Sequence changes in a minibinder against a Holospora methyltransferase

The target was methylated-DNA--[protein]-cysteine S-methyltransferase from Holospora.

Target sequence: MNSVFDLNKIFLHSDKISDEGVYRQSLKASWIDTKLGPMIAISDETNLYLLEFADGKGLKRKIERLKRATKAVIIQKSTALIESVALELEFYFDRKIRQFMTPLHFLGSLFQNLVYEELMRIPYGQTRNYKAQASALGKSKAYRAVANANAANQFSIIVPCHRVINSNGALGGYSGGITRKQWLINHERCHV

Starting binder: MTKKEEIEEYIKVLNKNFKQFKKQYGNIKDRDTLIGLVEIQIKRAEKLKKLLKEYEEEERRKRR

Folding the sequences together gives this model.
Amino acid sequence: MNSVFDLNKIFLHSDKISDEGVYRQSLKASWIDTKLGPMIAISDETNLYLLEFADGKGLKRKIERLKRATKAVIIQKSTALIESVALELEFYFDRKIRQFMTPLHFLGSLFQNLVYEELMRIPYGQTRNYKAQASALGKSKAYRAVANANAANQFSIIVPCHRVINSNGALGGYSGGITRKQWLINHERCHV
Amino acid sequence: MTKKEEIEEYIKVLNKNFKQFKKQYGNIKDRDTLIGLVEIQIKRAEKLKKLLKEYEEEERRKRR
């Protein structure tokens, strides 16, 4: 069944202000229950900053990076935006939408954001390999850097890094685990 | 957060999602997705209606 987790453990280290001593903003975090298990959403009033599986690899590192980049305090509270994301996810899992409209705030480098834009161009129900992804960016020899950018994805499902696999057909990595990656690929293929 | 602030937050979400829909609907070829996105906007509007009713109830109770 489900494991319930305590959002307080995600924020273990830091009631502390950054080394600069000033909070820039307040972000809100809550979880969203999904068919693939609980996901953590972090947002401001109008944009999503993180969407990731609660037991996903690297979740703590992604949250720490988010805190450093935004200098935000993160408060356990749902927002209108998080509720809106939950509706879009519900419709995605019910096969009622193939595309998300959730506004996203990207924290990535220029290169990473180009990778994420290319990911979003991969059609629902299709996959690409890492070399094809790199080639589409005009950087055909940088596929390891592209794979690293995919692993840094802030937005599981919505930015579809699950649609990129190894050239031999093997799944490669996924922060939510390979079982979820296969499920998402199959989910989309069965709905084309 | 007050009910009024929650309502204003929800209005911002409705507005931003509709602006994104307006920018992209011509590029969405999947009719089911277009309809699904409209259904989601309807559900967002229904939530706003519920919040407004709750706010009116709170204001009436304060006056009593």

All structures and outcomes were computed, with each effect inferred by comparing predicted interfaces rather than measured.

For Asp32Lys in the binder, the predicted verdict was weaker binding than the starting design, which remained the reference. Asp32, in the second helix, had only grazed target Lys96, while Lys32 grazed target Phe91 in a different pose. Such faint contacts did not explain the loss.

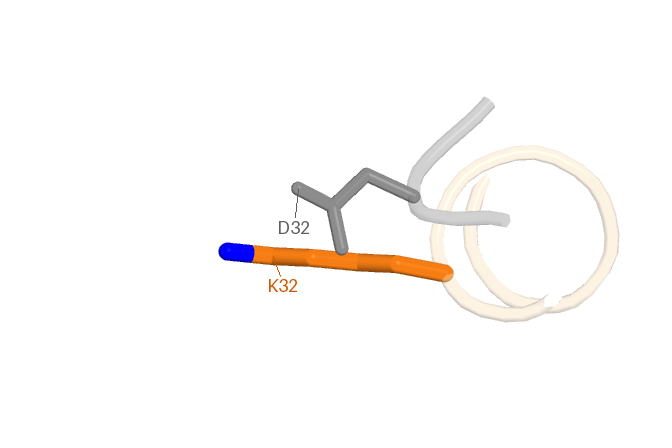
Asp32Lys with the old binder laid onto the new pose, old side chain gray and new orange; target residues, blue in close-ups, are too distant to appear. These views use one predicted model apiece and draw its polar contacts as dashes; the text goes by what most predictions agree on, which may be fewer bonds.

Together, Glu9Leu, Leu37Ile, Glu39Lys and Ile40Ala sharply decreased predicted affinity. The variant could not be placed reliably, so its contacts were unknown. Binder Ile40 had rested against target Leu87, Glu88, Phe91 and Ile97, a largely nonpolar patch that alanine would probably cover poorly, though no mutation could be singled out.

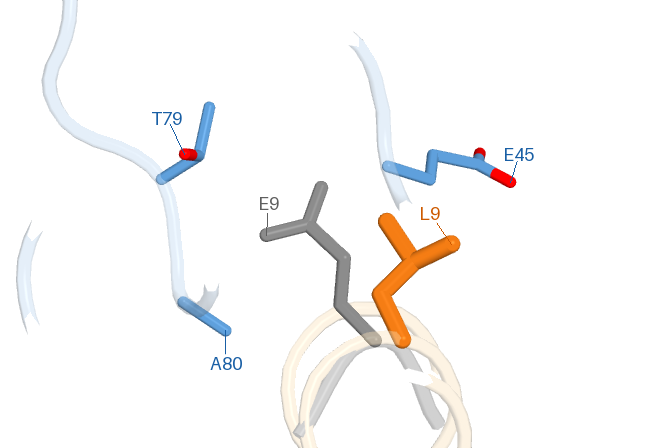
Glu9Leu laid onto the earlier pose, near target Glu45, Thr79 and Ala80.

With Gln20Tyr and Leu37His, the binder was predicted to hold the target more tightly, and this variant became the reference. Tyr20, in the first helix, lay against target Met101 as glutamine had. His37 kept leucine's contacts with target Ile97 and Met101, added Glu88 and Phe100, and hydrogen-bonded to the Gln99 backbone. A ring that both packs and hydrogen-bonds plausibly suited this loop, although the two mutations were not separated.

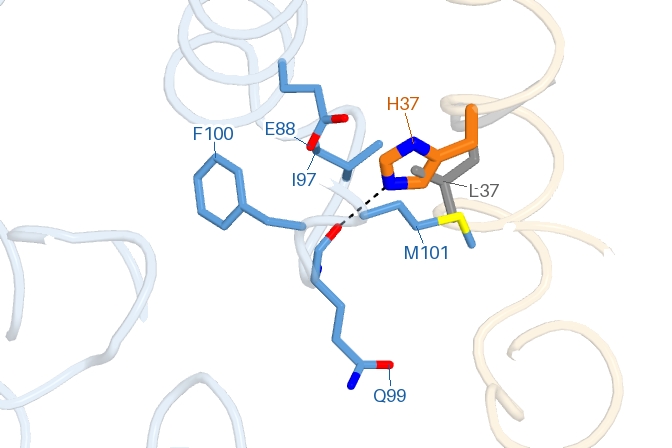
Leu37His among target Glu88, Ile97, Gln99, Phe100 and Met101.

Incorporating Glu9Ala, Phe21Val, Asp30Glu and Ile40Gly greatly reduced predicted affinity. The pose changed, taking binder position 9 from target Glu45 and Ala80 over to Phe91. Position 21 lost target Met101, position 30 lost its salt bridge to target Arg98, and Gly40 left the nonpolar patch. Removing so much side-chain bulk may have unseated the binder.

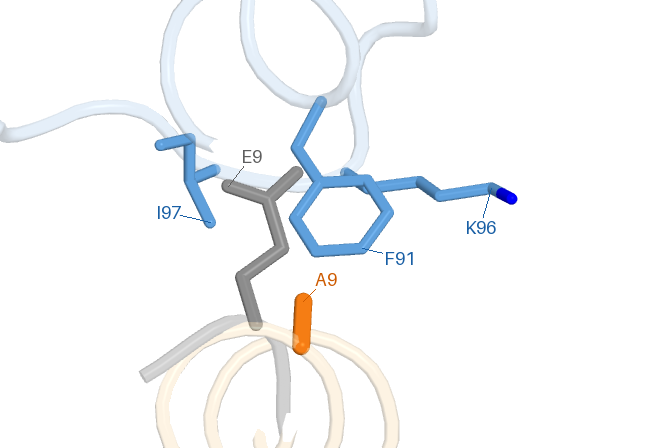
Glu9Ala with the old binder laid onto the new pose, near target Phe91, Lys96 and Ile97.

The combination of Met1Asp, Tyr10Phe, Asn17His and Lys47Tyr was a predicted loss for binding. Binder His17 gained hydrogen bonds to target Ser84 and the Met101 backbone. However, Asp1 lost target Lys77, Phe10 lacked the hydroxyl that had bonded to target Glu83, and Tyr47 gave up a salt bridge to that same glutamate. These losses may have outweighed the gain.

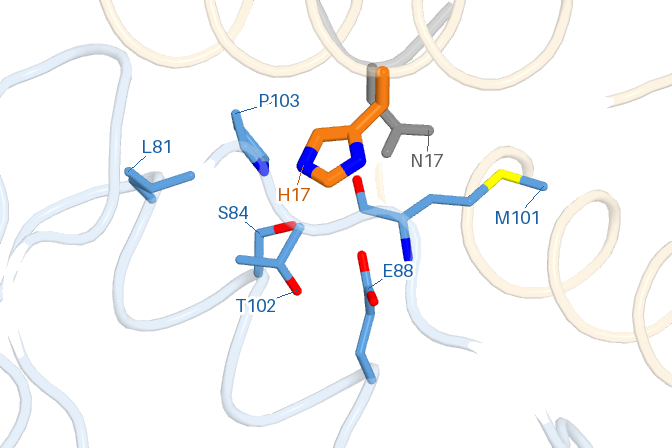
Asn17His near target Leu81, Ser84, Glu88, Met101, Thr102 and Pro103.

With Tyr10Leu and His37Ile, predicted binding deteriorated relative to the reference. Binder Leu10 still touched target Ala80 but could not hydrogen-bond to Glu83. Binder Ile37 retained only target Met101, losing the Gln99 backbone bond. Both positions had traded a polar ring for a plain hydrocarbon, and either could have been responsible.

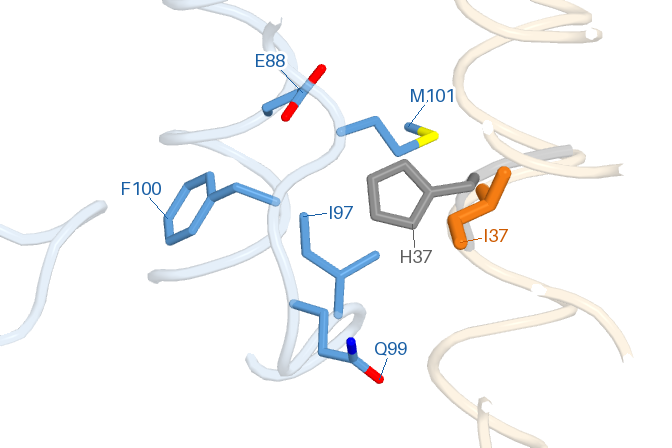
His37Ile beside target Glu88, Ile97, Gln99, Phe100 and Met101.

The modelled verdict on Asn17Val with Phe21Gln was weaker binding. Binder Asn17 had only brushed target Glu88 and Met101, whereas Val17 touched Pro103. Binder Gln21 still met target Met101, but an amide is probably a poorer partner for methionine than an aromatic ring. Binder Glu9 also lost its hydrogen bond to the target Ala80 backbone.

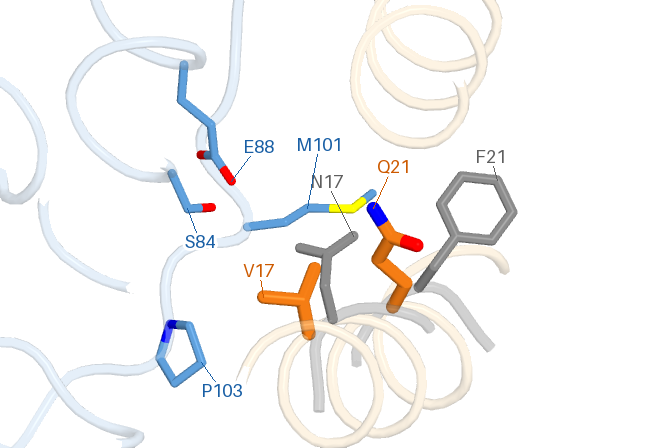
Asn17Val and Phe21Gln near target Ser84, Glu88, Met101 and Pro103.

Within the binder, Glu9Val and Asn17His decreased expected affinity. His17 hydrogen-bonded to target Ser84 and Glu88 and touched Pro103. Val9 removed a like-charge pairing with target Glu45, but also lost the bond to the Ala80 backbone, which perhaps mattered more.

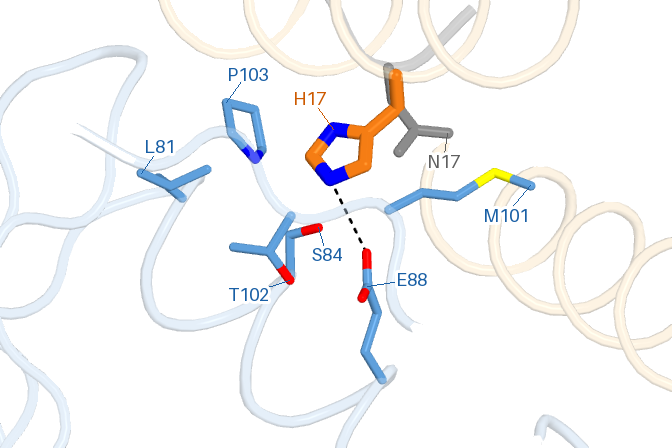
Asn17His among target Leu81, Ser84, Glu88, Met101, Thr102 and Pro103.

Carrying Asn17Tyr alone, the binder was predicted to bind more tightly and became the new reference. Where asparagine had made only glancing contact, tyrosine lay against target Leu81, Ser84, Glu88, Met101, Thr102 and Pro103, hydrogen-bonding to Ser84 and Glu88. Its ring apparently filled the space between the target's helix and loop while its hydroxyl reached polar partners. The gain came despite binder Arg44 losing its salt bridge to target Glu88.

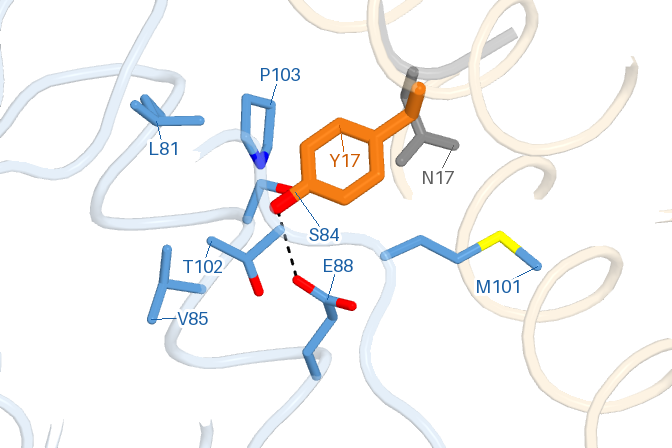
Asn17Tyr among target Leu81, Ser84, Val85, Glu88, Met101, Thr102 and Pro103.

Incorporating Glu9Gln and Asp30Asn left predicted affinity about the same, and the reference stayed. Binder Gln9 kept the target Ala80 backbone bond without placing a negative charge near Glu45. Asn30, in the binder's connecting loop, still touched target Arg98 but lost the salt bridge. The two effects may have cancelled, or both may have been small.

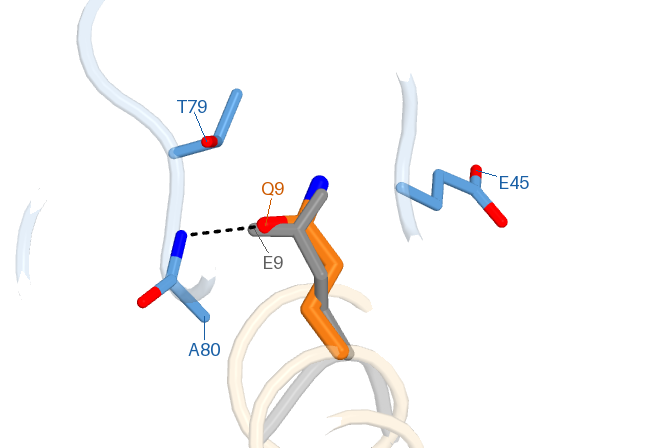
Glu9Gln beside target Glu45, Thr79 and Ala80.

Glu9Tyr with Lys43Asp was a large loss for predicted binding. Binder Tyr9 touched target Glu45 but lost the Ala80 backbone bond. Binder Lys43 had lain across target Leu87 and Phe91, whereas the shorter aspartate reached only Leu87. It also brought negative charge toward an acidic target helix, a likely further cost.

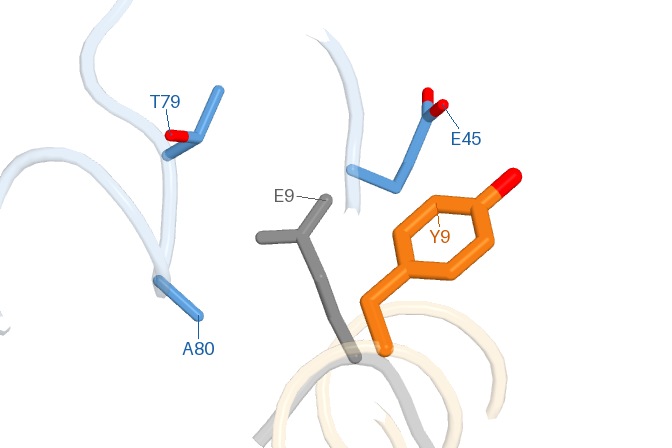
Glu9Tyr near target Glu45, Thr79 and Ala80.

With Glu6Gln, Glu9Gln, Tyr20Gln and Asp30Asn, predicted binding improved, and all four were carried into the reference. Binder Gln20, the original residue restored, gave up tyrosine's contacts with target Thr102 and Pro103 but hydrogen-bonded to the Met101 backbone. Binder position 6 made no lasting contact before or after. Since the mutations at 9 and 30 had been neutral as a pair, the gain may have come from that backbone bond, from shedding more negative charge, or from the combination.

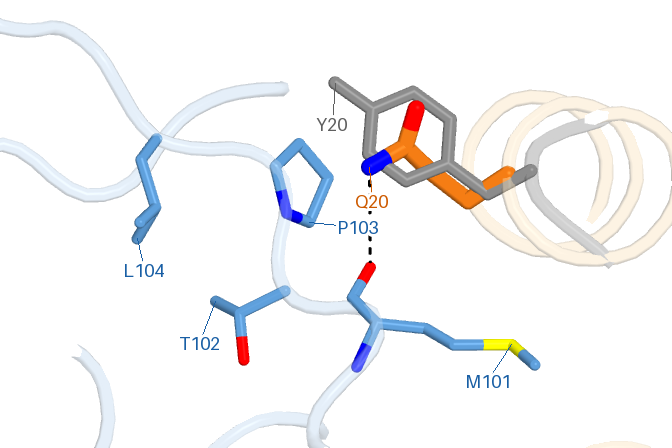
Tyr20Gln beside target Met101, Thr102, Pro103 and Leu104.

For Val13Ile, Gln24Ile, Gly36Asp and Ile40Trp, the computed verdict was far weaker binding. No dependable arrangement of the complex emerged. Binder Gly36 and Ile40 had both sat near target Phe91, so adding a charge and a bulky ring there may have crowded the interface, though the other mutations could also have contributed.

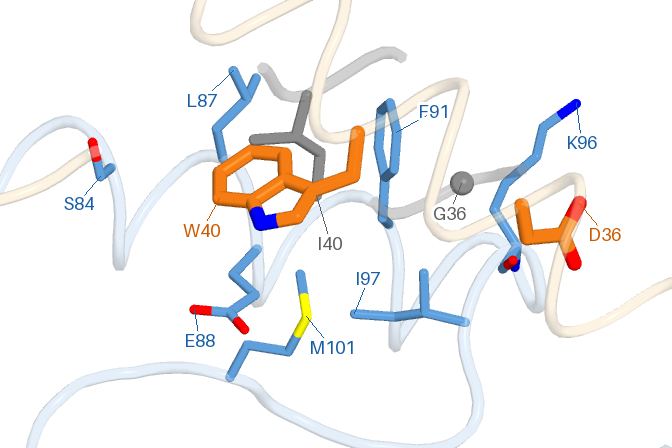
Ile40Trp and Gly36Asp near target Ser84, Leu87, Glu88, Phe91, Lys96, Ile97 and Met101.

Met1Ser, Tyr17Leu, Asp32Gly and Glu39Asn together lowered predicted affinity steeply. Of the tyrosine's broad contacts, binder Leu17 kept only target Pro103, making it the likeliest cause. Binder Ser1 lost target Lys77, while positions 32 and 39 kept their earlier partners.

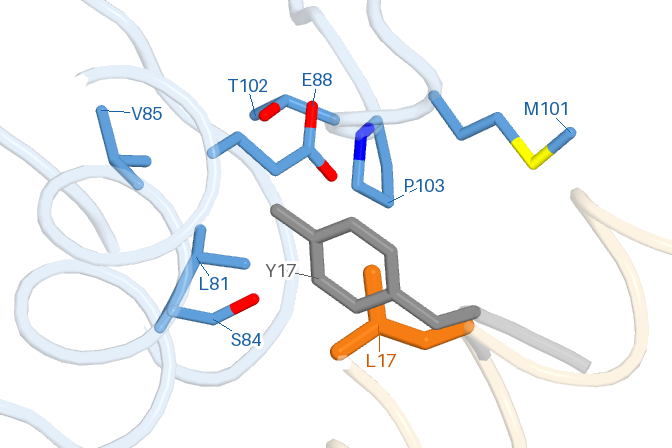
Tyr17Leu near target Leu81, Ser84, Val85, Glu88, Met101, Thr102 and Pro103.

With Gln9Leu, Tyr10Phe, Tyr17Lys and Phe21Met, the binder was expected to hold the target far more loosely. Binder Lys17 formed a salt bridge with target Glu88 and, like Met21, touched Met101, but lost the tyrosine's other contacts. Binder Leu9 and Phe10 lost their hydrogen bonds to target Ala80 and Glu83. A favorable charge pair apparently could not make up for all this.

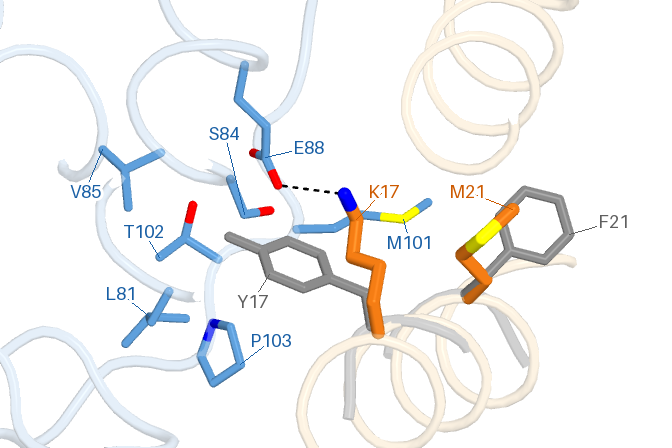
Tyr17Lys and Phe21Met near target Leu81, Ser84, Val85, Glu88, Met101, Thr102 and Pro103.

Incorporating Ile40Phe alone reduced predicted affinity. Phenylalanine kept isoleucine's contacts with target Leu87, Glu88 and Phe91 and added Ser84. Elsewhere, binder Met1 lost target Lys77, Gln9 its bond to target Ala80, and Lys12 its salt bridge to target Glu45. The larger ring may have nudged the first helix out of position.

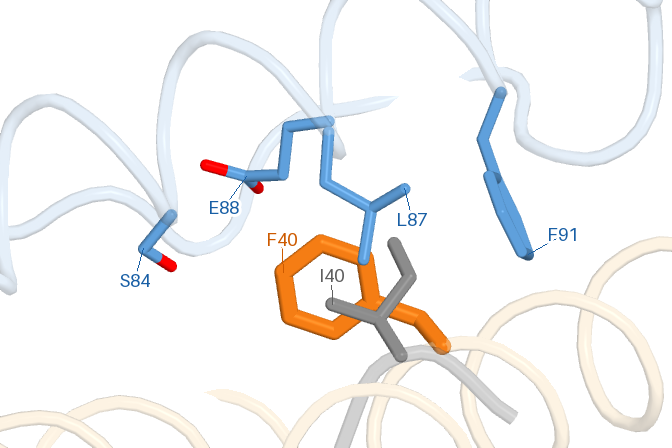
Ile40Phe against target Ser84, Leu87, Glu88 and Phe91.

The best design carried Glu6Gln, Glu9Gln, Asn17Tyr, Asp30Asn and Leu37His. It was predicted to bind far better than the starting binder, with a confidently modelled interface.

Final binder: MTKKEQIEQYIKVLNKYFKQFKKQYGNIKNRDTLIGHVEIQIKRAEKLKKLLKEYEEEERRKRR

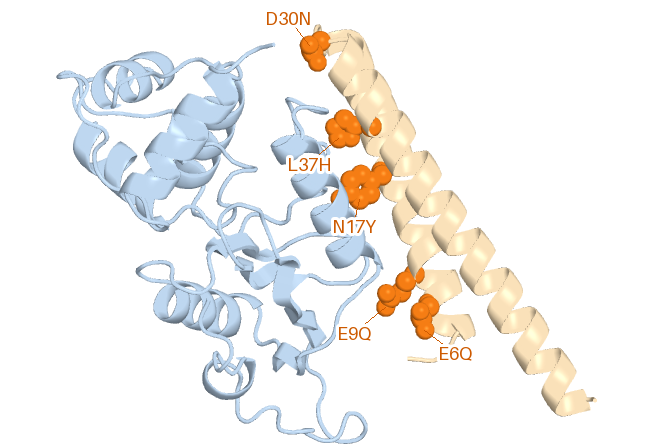
The final complex, with the target pale blue, the binder pale orange and side chains differing from the start as orange spheres.

The predictions favored a binder that covered both the target helix from Ala80 to Phe91 and the loop from Ile97 to Pro103. The clearest preference was for tyrosine at binder position 17, bridging the two and bonding to target Glu88. Position 40 suited the moderate nonpolar bulk of isoleucine, with Lys43 alongside on target Leu87 and Phe91. Evidence from combined mutations also favored His37, Gln20 and Gln9 for bonding to the target backbone, Tyr10 for target Glu83, and Phe21 against target Met101. The binder's salt bridge to target Arg98 appeared dispensable. The predictions argued against shrinking or enlarging binder position 40, replacing Tyr17, trading the hydrogen-bonding residues at 9, 10 and 37 for hydrocarbons, and, less certainly, placing acidic side chains at 36 or 43.